Reshaping a helical minibinder for an NYN domain

The starting design is a 63-residue minibinder that lays two helices against a mostly helical face of an NYN domain-containing protein from a Gracilibacteria bacterium.

Target sequence: MKVLYIDSQNIHKALLEIGWKIDWKKFFDYSKEKYNIDEIKMFVGYLQKFEHFYKKLEAIGYKLIFKKASILPNGEVKGNVDIDICIESMKDFYENKLSQMYLASGDGDFNSLVDFFREKTIFGKVFIPNAKKSSKILRKSAGPHVIVLDSLRFFLE

Starting binder: RRDRPSSASEERERSAFQYLLQAAMQLVMRDLRRSREEGDEEGEEEAEKRIRELQELAQRFLQ

The binder's first helix sets Phe17, Leu20, Leu27 and Val28 along a nonpolar stretch that includes the target's Ile83, Met90, Tyr94, Leu113 and Phe116. Its second helix adds Leu54, Leu57 and Phe61. Salt bridges surround this core, including one from binder Arg30 to target Asp109.

Every structure and binding verdict here comes from computation rather than experiment. Each mutant is built on, and compared with, the best design so far, called the template.

1. What does leucine do in place of Phe17, whose ring rests on the target's Met90, Tyr94 and Phe116? Predicted affinity increases, and this mutant becomes the template. Leucine keeps Tyr94 and Phe116, while binder Leu21 picks up Met90. The smaller side chain may let the helix settle more comfortably.

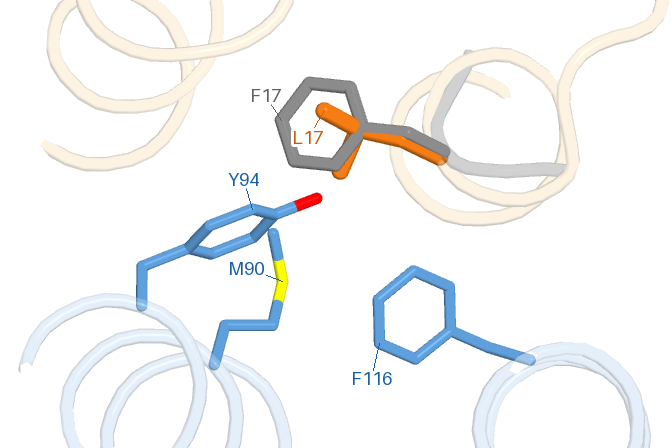
Leucine (orange) in place of Phe17 (gray), with target Met90, Tyr94 and Phe116 (blue). Each close-up shows one of several predicted models, with close polar atoms joined by dashes; the text counts only contacts that most of the models share.

2. What about arginine in place of Ala23 and serine in place of Ala24, where the first alanine grazes target Ser112 and the second Ile83 and Cys86? The pair is expected to reduce affinity. No reliable bound structure emerges, so crowding by arginine and a polar hydroxyl on a nonpolar patch are only possible explanations.

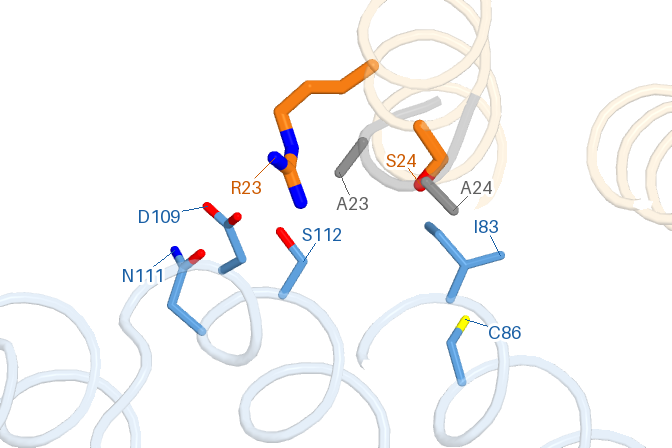
Arginine and serine in place of Ala23 and Ala24, overlaid on the template's pose near target Ile83, Cys86 and Ser112.

3. How does the binder fare with isoleucine in place of Ala23 and tyrosine in place of Arg60, residues that just brush target Ser112 and Glu95, respectively? Predicted affinity decreases sharply, and the binder cannot be placed with confidence. Branched bulk at position 23 or lost positive charge near Glu95 could be responsible.

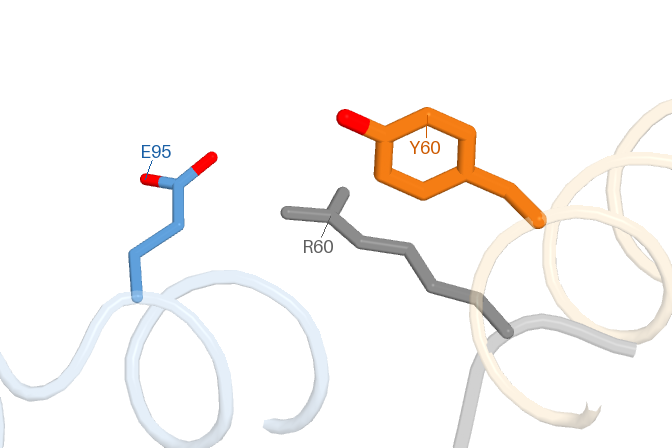
Tyrosine in place of Arg60, beside target Glu95.

4. What if the only substitution is glutamine in place of Ala23, at the edge of target Ser112? This is expected to reduce affinity. Glutamine still only skims Ser112, while binder Leu27 and Arg30 both lose hold of target Asp109. Together with the arginine and isoleucine mutants, this suggests there is little room at position 23.

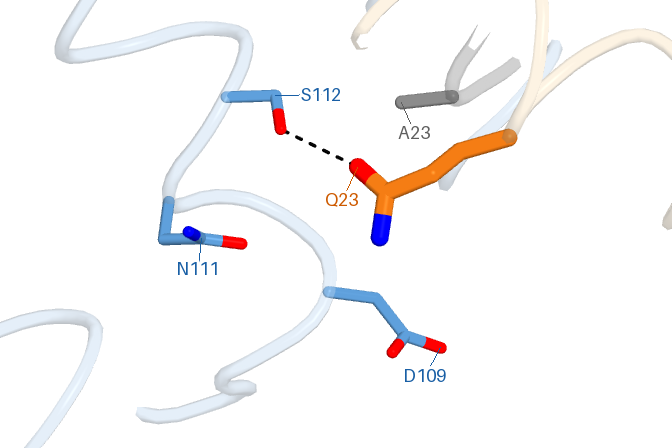
Glutamine in place of Ala23, with target Asp109, Asn111 and Ser112.

5. What follows from tyrosine in place of Arg30, the partner of target Asp109, plus leucine in place of Phe61, which leans on target Tyr94? Predicted affinity decreases greatly, leaving no dependable model of the complex. Tyrosine cannot supply the charge for a salt bridge, a plausible cause, though the loss of the ring at position 61 may contribute.

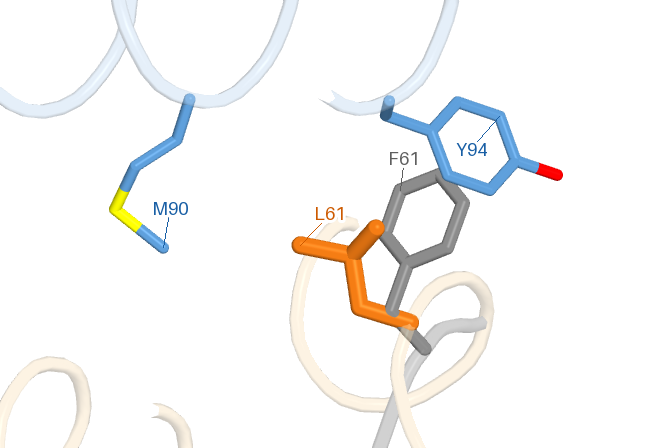
Leucine in place of Phe61, with target Met90 and Tyr94.

6. What happens with valine in place of Arg30 and lysine in place of Arg50, when the first arginine pairs with target Asp109 and the second with Asp84 while lying against Ile83? Predicted affinity decreases, and the binding arrangement is uncertain. Lysine preserves a positive charge and valine does not, so suspicion falls on position 30.

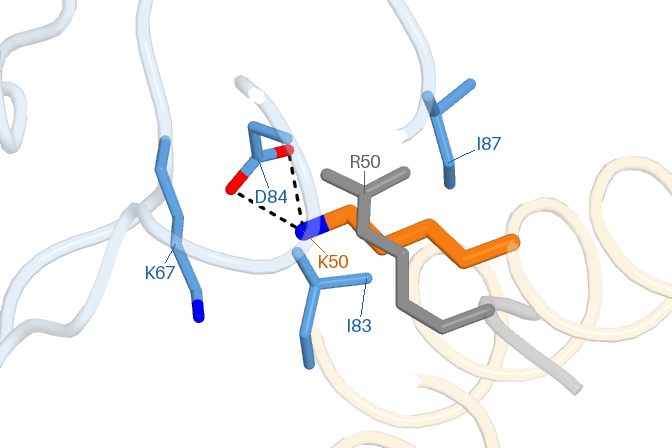
Lysine in place of Arg50, with target Lys67, Ile83, Asp84 and Ile87.

7. Does alanine in place of Ser15 matter, given that the serine makes no lasting contact with the target? It is expected to enhance affinity and is carried forward. Alanine makes no steady contact either, but binder Arg12 regains a salt bridge to target Glu119. Alanine favors helices more than serine does and may steady this segment.

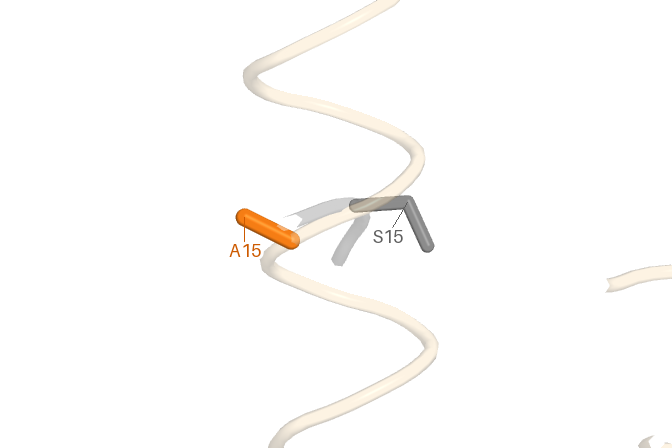
Alanine in place of Ser15, with no target residue near enough to show.

8. What comes of valine in place of Ala24, which grazes target Ile83 and Cys86, together with phenylalanine in place of Leu57, which sits on target Met90? Predicted affinity increases, and both join the template. Valine presses against Cys86, phenylalanine spans the target's Met90, Lys91 and Tyr94, and binder Arg60 pairs with target Glu95. Fuller nonpolar packing probably helps, though neither substitution is tested alone.

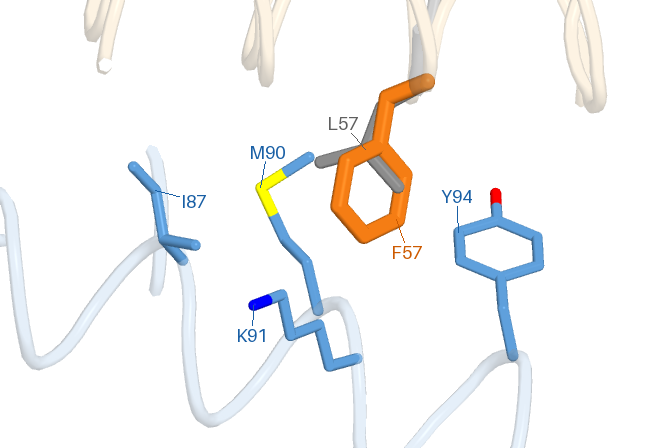
Phenylalanine in place of Leu57, with target Ile87, Met90, Lys91 and Tyr94.

9. How about methionine in place of Leu17, which touches target Tyr94 and Phe116, and aspartate in place of Glu42, now paired with target Lys68? These substitutions are expected to reduce affinity. Aspartate keeps the salt bridge, but methionine loses Tyr94, and peripheral charge pairs rearrange. The flexible methionine may fit the aromatic patch less snugly than leucine.

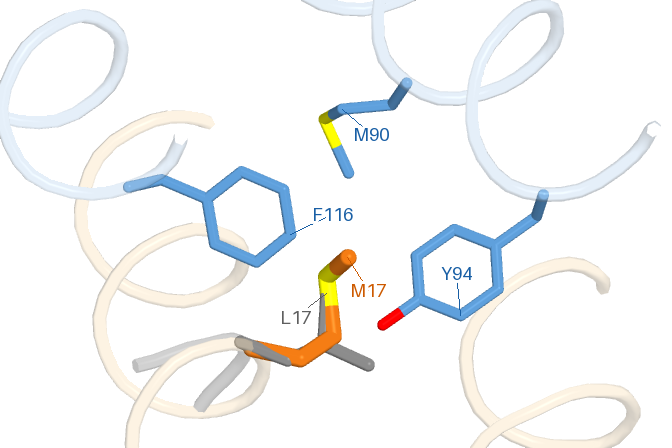
Methionine in place of Leu17, with target Met90, Tyr94 and Phe116.

10. What is the effect of alanine in place of Arg50, which lies across target Ile83 and Ile87 and pairs with Asp84? Predicted affinity holds about level, and the template stays. Alanine hardly reaches the isoleucines, but binder Asp31 now meets Ile83, and binder Glu46 no longer sits close to the like-charged Asp84. Such shifts may offset the lost salt bridge.

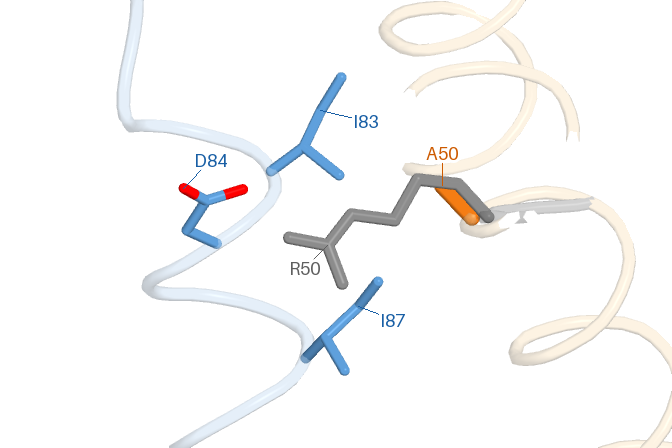
Alanine in place of Arg50, with target Ile83, Asp84 and Ile87.

11. And threonine in place of Phe61, the ring against target Tyr94? Affinity is expected to remain much the same, so phenylalanine is retained. Threonine still touches Tyr94. With binder Leu17 and Phe57 also covering that tyrosine, a large ring here may be dispensable.

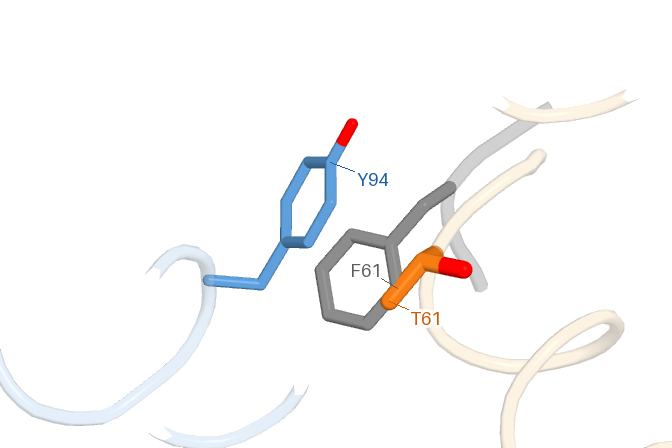
Threonine in place of Phe61, beside target Tyr94.

12. What results from valine in place of Arg50, which contacts target Ile83, Asp84 and Ile87, plus lysine in place of Arg60, the partner of target Glu95? Predicted affinity decreases. Valine only brushes the isoleucines, and lysine finds no steady partner. Both salt bridges also disappear in mutant 10 without evident cost, so the contacts do not fully explain this result.

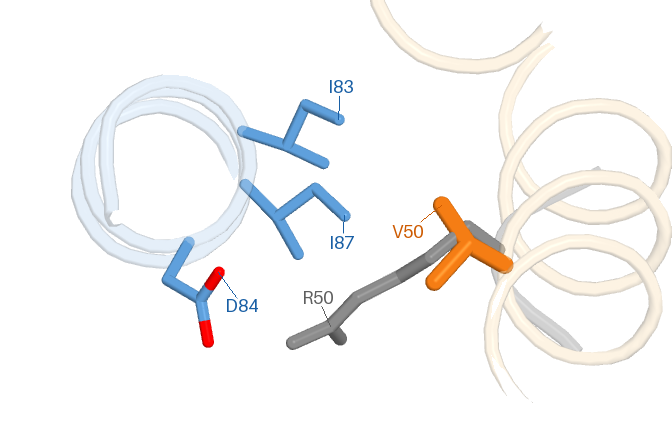
Valine in place of Arg50, with target Ile83, Asp84 and Ile87.

13. How does the binder respond to phenylalanine in place of Glu13, now only lightly touching target Lys120, and glutamate in place of Arg30, which pairs with target Asp109? The combination is expected to reduce affinity severely, and it yields no trustworthy bound structure. The charge reversal probably turns attraction to Asp109 into repulsion, although the new ring may also interfere.

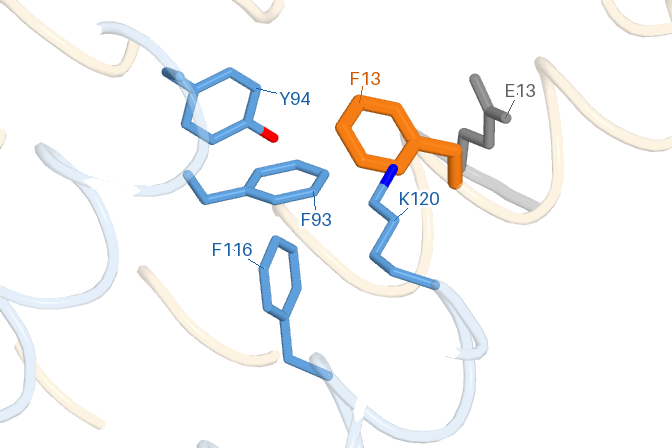
Phenylalanine in place of Glu13, overlaid on the template's pose near target Phe93, Tyr94, Phe116 and Lys120.

14. What about methionine in place of Pro5, a loop residue with no stable target contact, and glutamate in place of Ala16, which rests on target Glu119? Predicted affinity increases, and both are kept. Methionine remains unengaged, while glutamate still touches Glu119 and forms a salt bridge with target Lys120. That attraction may outweigh the nearby like charge, though an effect of the loop cannot be excluded.

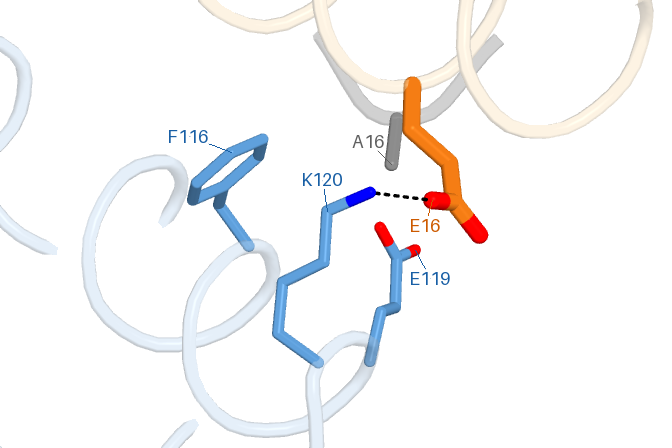
Glutamate in place of Ala16, with target Phe116, Glu119 and Lys120.

15. What happens with isoleucine in place of Leu21, which lies on target Met90, and serine in place of Arg50, which contacts target Ile83 and Asp84? The pair is expected to enhance affinity and enters the template. Both new side chains make only glancing contact, but binder Asp31 settles on Ile83 and binder Arg60 pairs with target Glu95. The benefit may therefore be indirect, arising from how the helices seat.

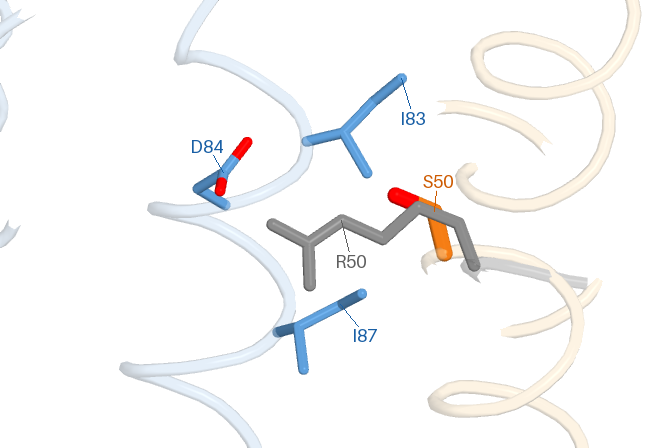
Serine in place of Arg50, with target Ile83, Asp84 and Ile87.

16. What of threonine in place of Leu20, nestled among the target's Met90, Ser112, Leu113 and Phe116, plus lysine in place of Val28, which touches target Ile83? Predicted affinity decreases steeply, with no convincing placement of the binder. Threonine probably underfills a nonpolar hollow, while lysine brings charge against an oily surface, and either could be costly.

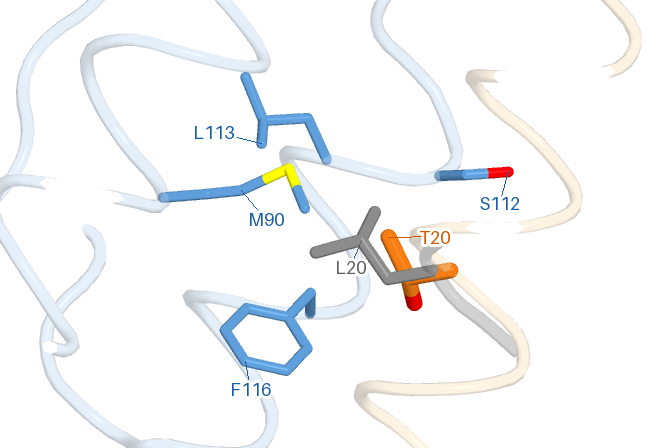
Threonine in place of Leu20, overlaid on the template's pose among target Met90, Ser112, Leu113 and Phe116.

The best design overall is mutant 15, with a confidently modelled interface and predicted affinity far above that of the start. Its accumulated substitutions give it Met5, Ala15, Glu16, Leu17, Ile21, Val24, Ser50 and Phe57.

Final binder: RRDRMSSASEERERAELQYLIQAVMQLVMRDLRRSREEGDEEGEEEAEKSIRELQEFAQRFLQ

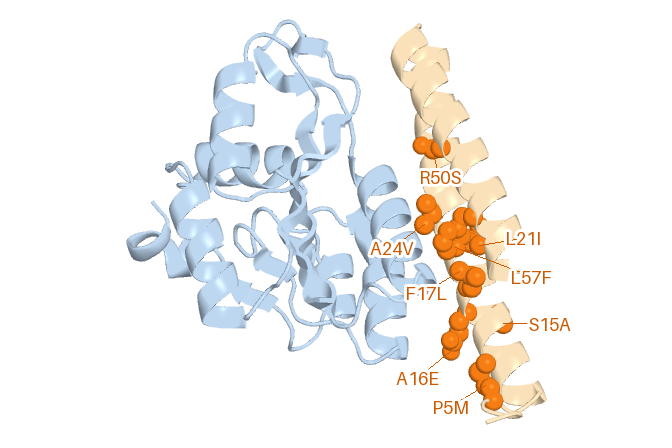
The final complex, with the target pale blue, the binder pale orange and side chains that differ from the start as orange spheres.

Against this target, the predictions favor a continuous nonpolar face with side chains sized to fit. On the binder's first helix, Leu17 meets target Tyr94, Leu20 sits among Met90, Leu113 and Phe116, Val24 meets Cys86, and Leu27 and Val28 cover Ile83. On the second, Leu54 meets target Ile87 and Phe57 spreads over Met90, Lys91 and Tyr94. Behind this face, helix-friendly alanine is preferred to serine at position 15.

Around the rim, they favor complementary charges: binder Arg30 with target Asp82 and Asp109, Glu16 with target Lys120, Glu38 and Asp40 with target Lys78, and Arg60 with target Glu95. Arg30 looks most worth keeping, since every mutant lacking it loses predicted affinity, although each carries a second substitution. By contrast, binder position 50 can do without its arginine, and position 61 tolerates threonine.

The predictions argue against enlarging binder Ala23 and, on the less direct evidence of paired substitutions, against removing the positive charge at position 30 or putting polar side chains at core positions 20, 24 and 28.